Substitutions in a helical minibinder against Golgi phosphoprotein 3

This site on Golgi phosphoprotein 3 asks a binder to handle charge and grease together. Long, flexible arginine and lysine side chains cover much of it, with occasional acidic groups among them and a nonpolar stretch of strand alongside. Covering a charged group means stripping away its water, a cost that is repaid only if a suitable partner arrives in a suitable position. All structures and binding outcomes described here are computed rather than measured.

Target sequence: MNARLERRADPTKSGGSHSEQSPAGSAGRTRPARPRSGERAPGPAERPRAVGHGRSALPDGLAARLYLLALDPATGKLASRSKLGLMLRAATLVDLQLAGRLADEEGRVVLATPRPGGASSAQAHLHLSPVSERMLAEIEAAGRKRWRYWVERHQRAAVGAVRDELVKARLIDVERYRRFGVLPAERLTLRQPLVRRHLLHAALDTLRPARLVTRVDLRDATLAVLAAAGDLRLVLPKEQRKRHKERLAQLAVRVGPVAPALRKALQKQAGAAAGG

Starting binder, 73 residues: MSDDTADRRFAVLNRIVDSNSDLSEEEENDLFDFFDEIRGMNDGEEIRRQLRALAKVFKLSDEDVDEMLRVIR

In silico complex, binder last:
């Protein structure tokens, strides 16, 4: 029904209220305030509070989203900790690729020019996260390297860098304490648990057979693919990963060269862990 | 500390965590937190003392402890 809605044709890229995201508003239940830039009218009357309302305040970057999926709400600790650095670097590369800033040239990462139309004023409010900006600067400085090089580069610092972004965004809190009086430890708390639950549901939804591989949201599919590659059992237990093996392989093709690069980096790390 | 030294220590840590399947999620995180803390320490004897305390708490093998001691200055 309603094909005739083409006459309301403001947003061209379908999906309804787009061109720029949401919001713009500051948080708080007391402020409805923002003139949405989204034309889709403050769809729900309460949506004006969407951004700071405590509703779904999704972080912009895939690395931040993957970090939240790795955070175990029951323990305040990160799952797959030995693999998480590589996984977060991979997620950051996919963010840059989806932003049109990277391309693949025979297995090497090269800089790309964002689409001309997309680089206009609409791009002015699509900010790369600080983690993504830093990686882009590294790539600009070092020239053409393989995808696995960038997955492995600086992986040690990646977890802390993404944590710091999430703390600044007020999506997590960090409590530092000492175990047994001497061992430093950190406990993480989700400030908005529904954000993590939404991310989990959205990633797993891309695995349903009834969903066409070409039609699922690529960012959600990337989270599923990277979580599976890193054995992130909070997202996809081993048995379900095996059950969805073919589906994950199909989604990994859409994700692009980062997926096999992450898998090879993880295999290399596992060989070193086994002593050679 | 140099990035090469930090990367070597990180690789050893990854191997030890991956080879000790009995470590809990909390224990794995505590090991990473320890290695982050020692990056800013200059007292090698204190570092060794803390590592030995950690190894006893987590029941790490002598081989793992020896490998960690080799990458810590």
């Amino acid at each position: 029904m309603n094909a005739r809605l083409e006459r309301r044709a403001d947003p061209t890229k379908s999906g309804g209220s787009h061109s720029e995201q949401s919001p713009a508003g500051s948080a708080g239940r007391t402020r409805p305030a923002r003139p949405r830039s989204g034309e889709r009218a403050p769809g729900p009357a309460e949506r004006p509070r969407a951004v700071g309302h405590g509703r779904s305040a999704l972080p912009d970057g895939l690395a931040a989203r993957l970090y939240l999926l790795a955070l175990d709400p029951a323990t305040g600790k990160l799952a797959s900790r030995s693999k998480l650095g590589l996984m977060l670097r991979a997620a950051t590369l996919v963010d840059l690729q989806l932003a049109g800033r990277l391309a693949d040239e025979e297995g090497r990462v090269v800089l790309a020019t964002p689409r001309p139309g997309g680089a206009s004023s609409a791009q002015a409010h699509l900010h790369l996260s600080p983690v993504s900006e830093r990686m882009l600067a590294e790539i600009e400085a070092a020239g053409r390297k393989r995808w696995r090089y960038w997955v492995e580069r600086h992986q040690r610092a990646a977890v802390g860098a993404v944590r710091d972004e999430l703390v600044k965004a007020r999506l997590i809190d960090v409590e530092r304490y000492r175990r047994f009086g001497v061992l430093p430890a950190e406990r993480l708390t989700l400030r908005q648990p529904l954000v993590r639950r939404h991310l989990l549901h959205a990633a797993l939804d891309t695995l349903r057979p009834a969903r066409l591989v070409t039609r699922v949201d690529l960012r959600d599919a990337t989270l599923a693919v990277l979580a599976a590659a890193g054995d992130l059992r909070l997202v996809l237990p081993k048995e379900q990963r095996k059950r969805h093996k073919e589906r994950l392989a199909q989604l990994a093709v859409r994700v692009g060269p980062v997926a096999p690069a992450l898998r090879k980096a993880l295999q290399k790390q596992a060989g070193a862990a086994a002593g050679g | 500390m140099s990035d090469d030294t930090a990367d070597r220590r990180f690789a050893v840590l990854n191997r030890i965590v991956d080879s000790n399947s009995d470590l809990s999620e909390e224990e794995e995180n505590d090991l990473f937190d320890f290695f982050d803390e020692i990056r800013g320490m200059n007292d090698g004897e204190e570092i060794r003392r803390q590592l030995r305390a950690l190894a006893k708490v987590f029941k790490l093998s002598d081989e793992d402890v020896d490998e960690m001691l080799r990458v810590i200055r």

The binder's first helix lies against target Q155, R156, Q269 and A273. Its second runs past target K77 to S82 and R178 to E186, and its third reaches target F180 and L183. Each round modifies the reference, meaning the best design so far, and is compared with it.

Round 1 changes D to S at position 3, in the first helix, where the aspartate forms a salt bridge with target R156. The computed result is weaker binding, and the reference stays. The variant cannot be placed confidently on the target, so its contacts are unknown. Serine is uncharged, and losing the attraction to the arginine is a plausible cause.

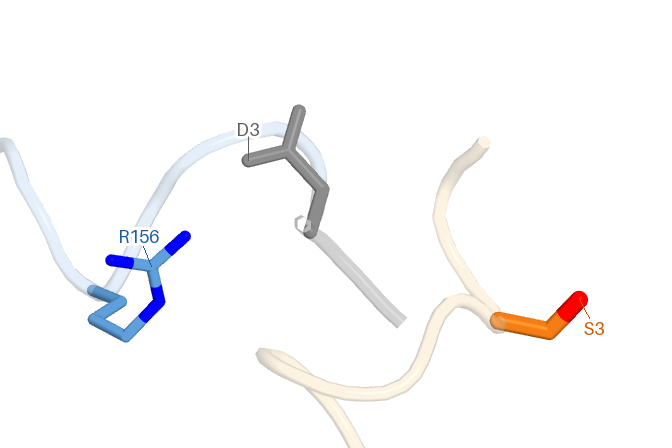
D to S at position 3 near target R156, with the variant laid onto the earlier pose, the old side chain gray, the new one orange and the target blue. The close-ups each come from a single predicted structure, whose polar contacts are dashed; only those that persist from model to model count as bonds in the text.

Round 2 combines A to K at position 6, D to H at position 30, F to Y at position 32 and R to F at position 39. Binder A6 rests against target R156, and binder R39 sits near the same like-charged residue. Binder D30 pairs with target K77 and R179, while binder F32 lies against target R81 and S82. With these substitutions, predicted binding goes down sharply, and none is kept. No reliable pose emerges. Adding a cation near an arginine and removing a paired acid could both hurt, but the effects cannot be separated.

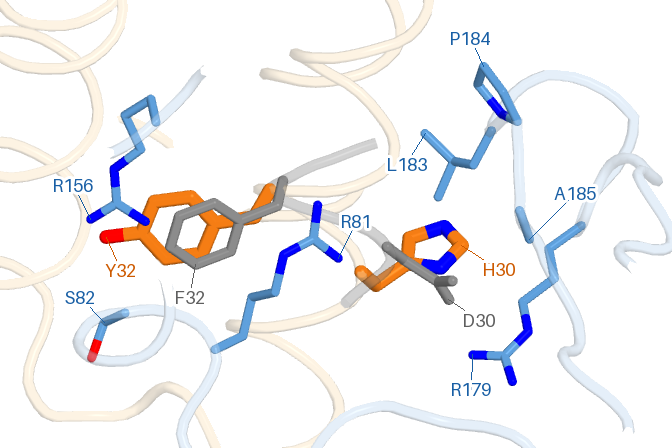
D to H at position 30 and F to Y at position 32, with target residues including R81, S82 and R179.

Round 3 changes E to R at position 25, in the second helix. The glutamate touches target L78 and A79 and lies near the like charge of target D72. Binding is predicted to weaken relative to the reference, which is retained. The binder adopts a different pose, in which the arginine has no lasting target contact. Reversing the charge might have relieved a repulsion, but no pairing with target D72 appears.

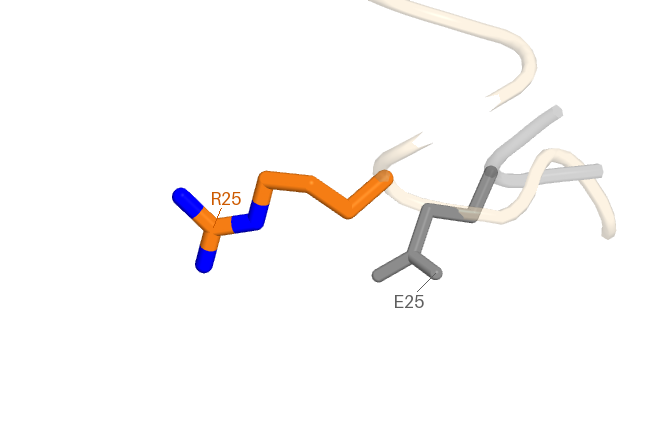
E to R at position 25, with the old binder laid onto the new pose and no target residue close enough to draw.

Round 4 combines R to Y at position 15, E to D at position 26, D to K at position 33 and R to T at position 39. Binder R15 touches target A273, binder E26 touches target K77 and R179, and binder R39 is near target R156. Binder D33 lies against target A185 and E186, hydrogen bonding to the latter's backbone despite their like charges. The set leaves a much weaker predicted binder and is discarded. Its placement is uncertain, and no single substitution can be blamed.

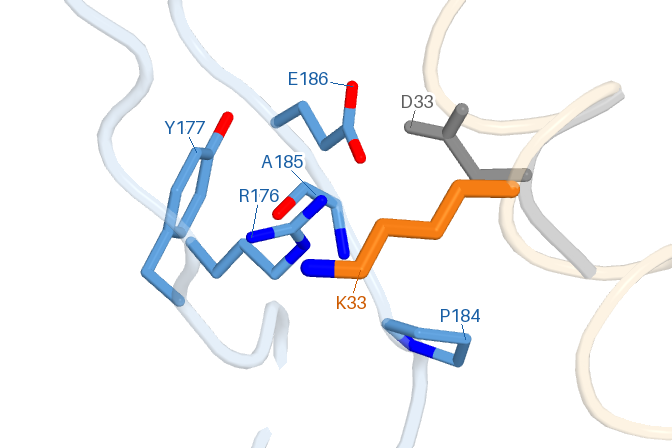
D to K at position 33, with the variant laid onto the earlier pose near target P184, A185 and E186.

Round 5 changes N to I at position 14, where the first helix meets target Q269. In terms of predicted binding, this is a large improvement, and the variant becomes the reference. The isoleucine keeps that contact and adds target S82, although binder D18 loses touch with target A273. A branched hydrocarbon probably fills the space between the two target residues better, and it costs less to remove from water than an amide.

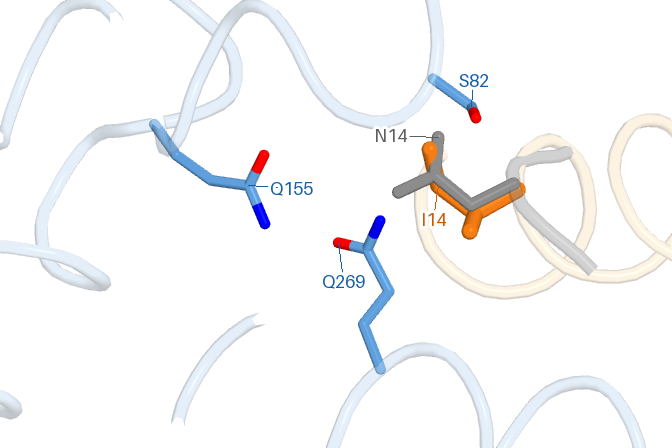
N to I at position 14, with target S82, Q155 and Q269.

Round 6 changes D to E at position 30, the second-helix acid that bridges target K77 and R179. The calculation gives weaker binding, so the aspartate stays. Glutamate keeps the salt bridge with target R179 but loses the one with target K77, and binder E25 no longer touches target D72. The extra methylene apparently carries the carboxylate away from the spot where it can serve both cations.

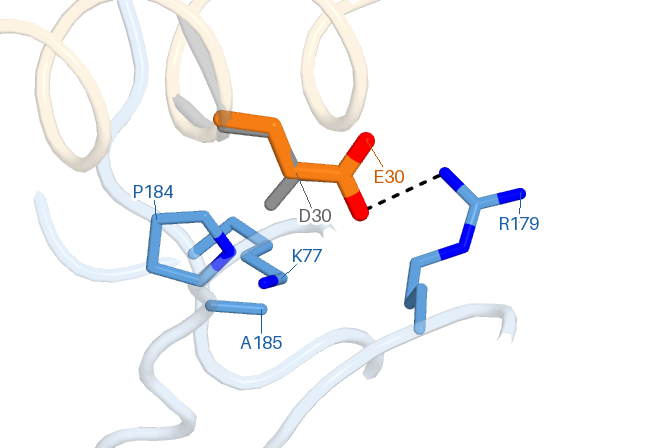
D to E at position 30, with target K77, R179, P184 and A185.

Round 7 changes N to D at position 29, also in the second helix. The asparagine lies against target K77 and L78 and hydrogen bonds to the backbone of the latter. If this substitution is applied, binding is expected to fall steeply, and it is not adopted. The aspartate keeps those contacts and adds a salt bridge and a backbone hydrogen bond with target R81, which also gains binder D36 as a partner. Binder E25 trades its contacts with target D72 and T75 for one with the backbone of target S80. These contacts do not explain the loss, though burying a charge beside backbone may be costly.

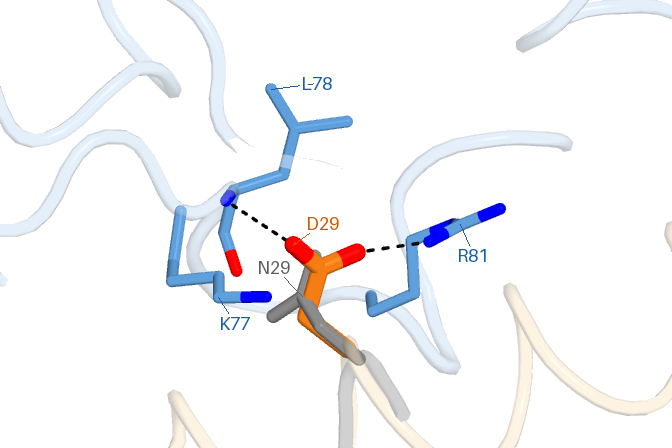
N to D at position 29, with target K77, L78 and R81.

Round 8 changes F to I at position 34, a second-helix residue with no persistent target contact. Modelled binding is greatly weakened, and the reference is unchanged. The variant has no dependable pose, and interface contacts offer no explanation. The ring may help support the binder's own helices in this sequence.

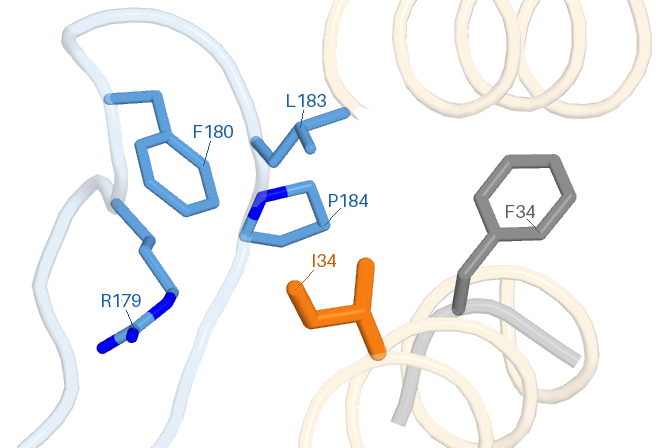
F to I at position 34, with target R179, F180, L183 and P184.

Round 9 changes Q to L at position 50, in the third helix, where the glutamine grazes target L183 and P184. This makes a stronger predicted binder, which becomes the reference. The leucine is also only lightly in contact, now with target V182 and L183. The likely benefit is a better chemical match, since these nonpolar side chains offer an amide no hydrogen bonds.

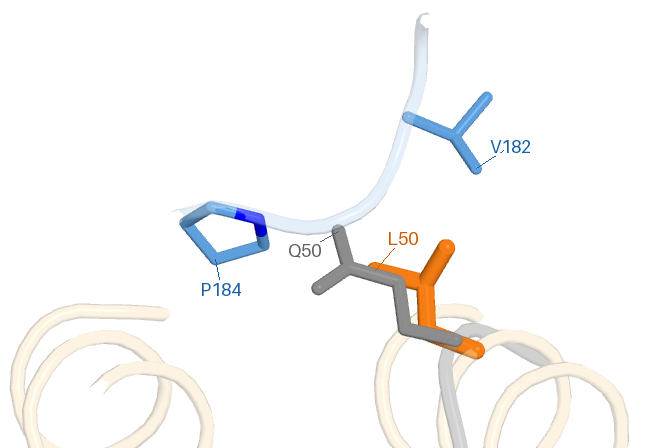
Q to L at position 50, with target V182 and P184.

Round 10 applies N to D at position 29 to the updated reference, whose asparagine still touches target K77 and L78 and bonds to the L78 backbone. For predicted binding it is a long step backward, and the asparagine is retained. This time the pose itself is uncertain. Together with round 7, this suggests that the position suits a neutral amide, which can donate hydrogen bonds as well as accept them.

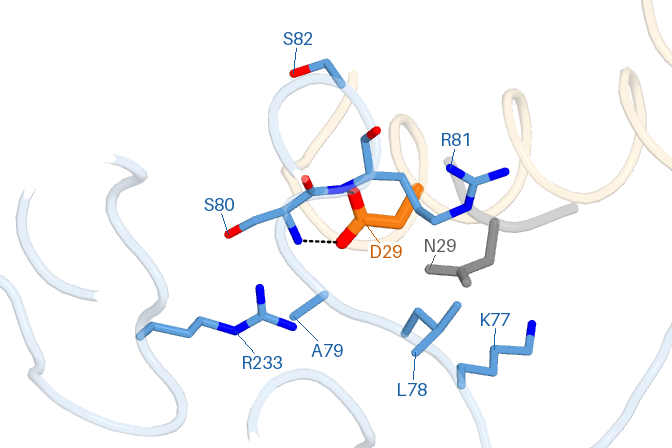
N to D at position 29, with target residues including K77, L78 and R81.

Round 11 combines D to A at position 18, S to R at position 19, D to E at position 30 and V to A at position 57. Binder D18 hydrogen bonds to target S82, binder S19 brushes target A273, binder D30 bridges target K77 and R179, and binder V57 rests on target F180. Computed binding is much weaker, and the set is dropped. In a different pose, binder A18 and R19 have no stable contacts, and binder A57 only skims target F180 and V182. Binder E30 meets target Y177, R179 and F180 but misses K77. That loss echoes round 6, although any of the substitutions could contribute.

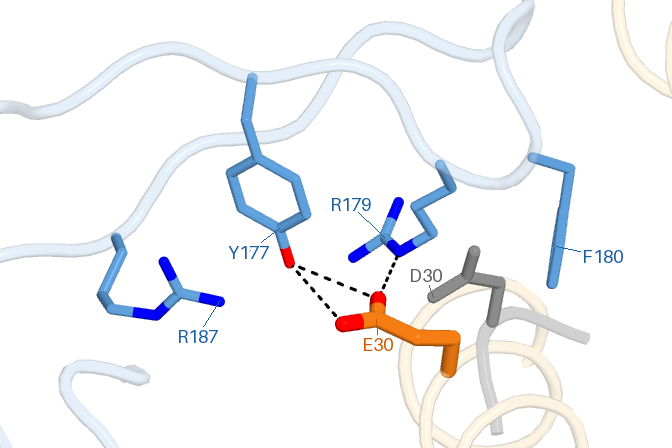
D to E at position 30, with the old binder laid onto the new pose beside target Y177, R179, F180 and R187.

Round 12 changes only S to R at position 19, where the first helix lightly touches target A273. Predicted binding drops sharply, so the serine stays. No trustworthy pose is obtained. A long cation may be poorly tolerated near so basic a surface, and it could account for some of the loss in round 11.

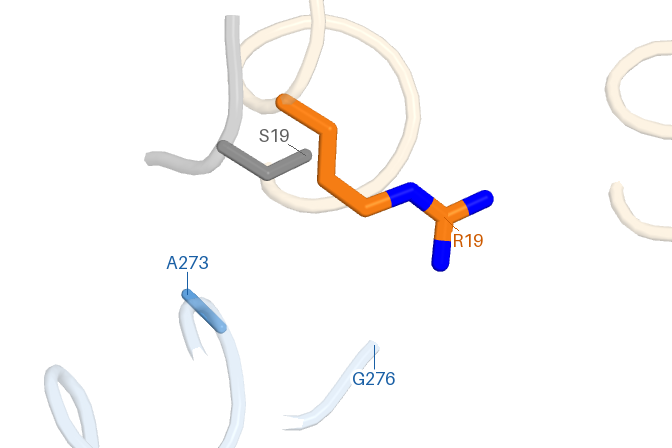
S to R at position 19, with the variant laid onto the earlier pose near target A273 and G276.

Round 13 changes F to W at position 10, a first-helix ring lying against target Q155 and R156. The prediction is for greatly weakened binding, and the reference stands. Tryptophan keeps both contacts and hydrogen bonds to target Q269, while binder V57 gains target L183. However, binder D3 loses its salt bridge with target R156, and binder D18 its hydrogen bond with target S82. The larger ring may disturb the seating of the helix.

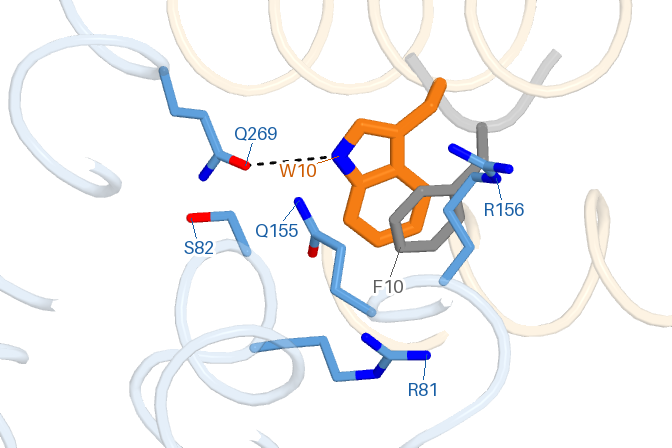
F to W at position 10, with target residues including Q155, R156 and Q269.

Round 14 returns to D to E at position 30, now with binder L50 present and the aspartate still pairing with target K77 and R179. The variant is modelled as a far weaker binder and is set aside. Its pose is too uncertain to give contacts. Since charge is conserved, side-chain length is again the probable cause.

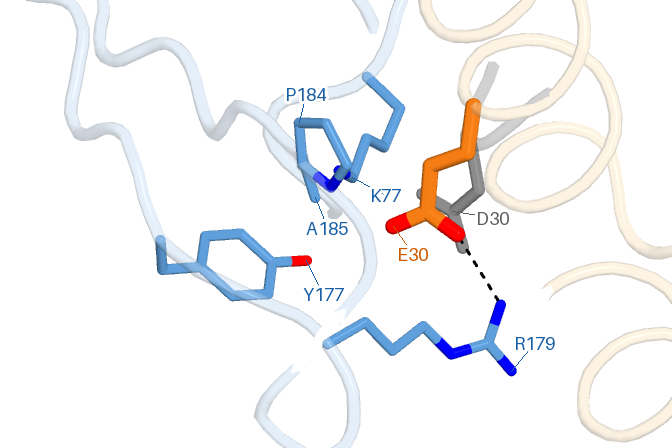
D to E at position 30, with target residues including K77, Y177 and R179.

Round 15 changes F to L at position 32, where the second helix covers target R81 and S82. In predicted binding this is a major setback, and the phenylalanine is kept. The variant cannot be positioned reliably. A flat aromatic face can lie along an arginine and attract its charge, which leucine probably cannot reproduce.

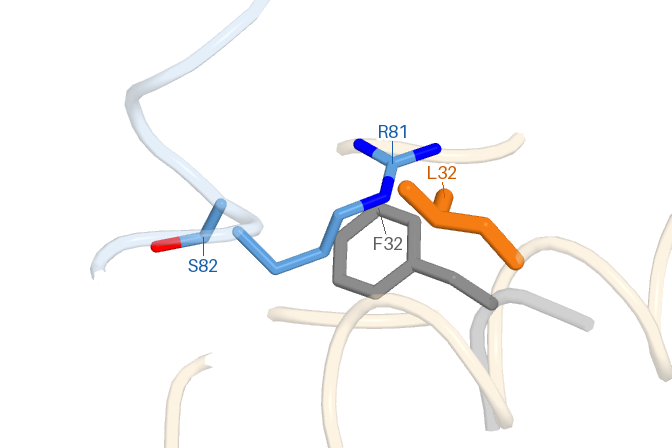
F to L at position 32, with the variant laid onto the earlier pose beside target R81 and S82.

Round 16 combines D to A at position 18, D to G at position 33, F to I at position 34 and E to N at position 37. Binder D18 hydrogen bonds to target S82. Binder D33 touches target A185 and bonds to the backbone of the like-charged E186, while binder F34 and E37 both now touch target P184. The computed outcome is tighter binding, and all four substitutions enter the reference.

The pose shifts. Binder A18 rests on target A273, binder G33 just reaches target R81, and binder I34 meets target L183. Binder N37 touches target P184 and E186 and hydrogen bonds to the P184 backbone. Binder D3 and D7 give up their salt bridges with target R156 and engage target H154, binder A6 leaves target R156, and binder D4 pairs with target R153. Removing acids near target E186 may relieve repulsion, but no substitution can be credited alone. Isoleucine at position 34 was unfavorable by itself in round 8, so its effect may depend on its neighbors.

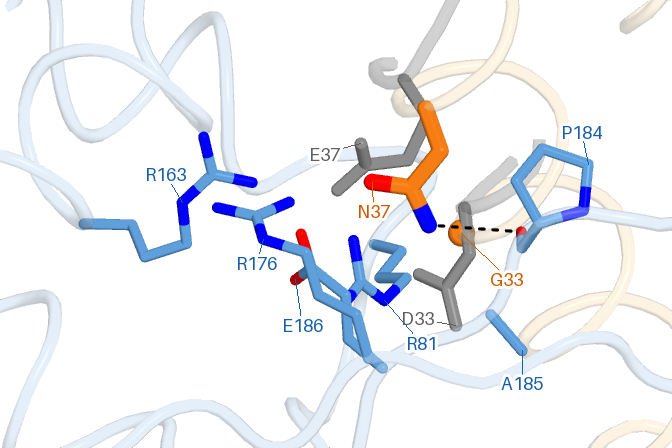
E to N at position 37 and D to G at position 33, with the old binder laid onto the new pose near target residues including R81, P184 and E186.

Round 17 makes F to W at position 10 in this shifted pose, where the phenylalanine touches target S82, Q155 and R156. With it, binding is expected to decline steeply, and the reference is kept. Tryptophan retains target S82 and R156 but loses Q155. Binder D7 loses its bond to the target R156 backbone, binder E26 loses its salt bridge with target K77, and binder R39 goes from resting against target R156 to merely lying near its like charge. As in round 13, the added bulk seems to unsettle surrounding interactions.

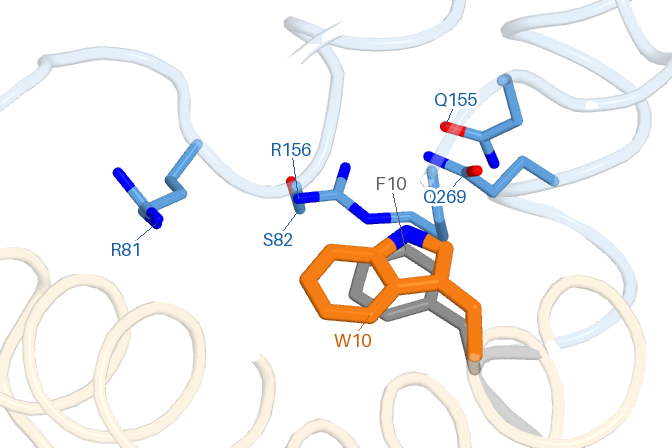
F to W at position 10, with target residues including S82, Q155 and R156.

The best design overall comes from round 16. It carries binder I14, A18, G33, I34, N37 and L50, has a confidently modelled interface, and is predicted to bind much more strongly than the start.

Final binder: MSDDTADRRFAVLIRIVASNSDLSEEEENDLFGIFDNIRGMNDGEEIRRLLRALAKVFKLSDEDVDEMLRVIR

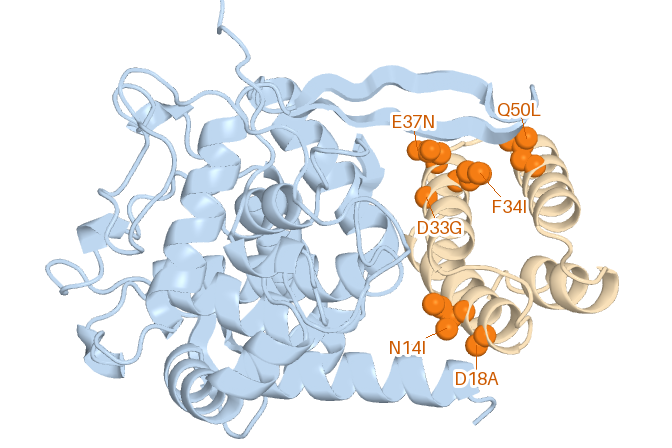
The whole final complex, with the target pale blue, the binder pale orange and side chains that differ from the start as orange spheres.

The predictions favor a binder that meets the target's cations with precisely placed acids. Aspartate at position 30 reaches both target K77 and R179, and the acid at position 3 is preferred to serine. In the final model, binder D3 pairs with target R134, binder D4 with target R153, binder E26 with target K77, and binder D36 with target R81 and R156. Binder D7 bonds to the target backbone from H154 to R156. Position 29, which faces the backbone of target L78 and R81, is better served by neutral asparagine.

The predictions also favor nonpolar side chains of fitting size: phenylalanine at position 10 against target Q155 and R156, phenylalanine at 32 against target R81 and S82, and isoleucine at 14 between target S82 and Q269. Leucine at 50 joins binder I34, I38, M41, L54 and V57 in covering the target's nonpolar strand from F180 to P184. Binder A18, G33, I34 and N37 are supported only as a group. The substitutions to avoid are tryptophan at 10, arginine at 19 or 25, aspartate at 29, glutamate at 30 and leucine at 32. On this surface, an added salt bridge or hydrogen bond does not by itself imply stronger predicted binding.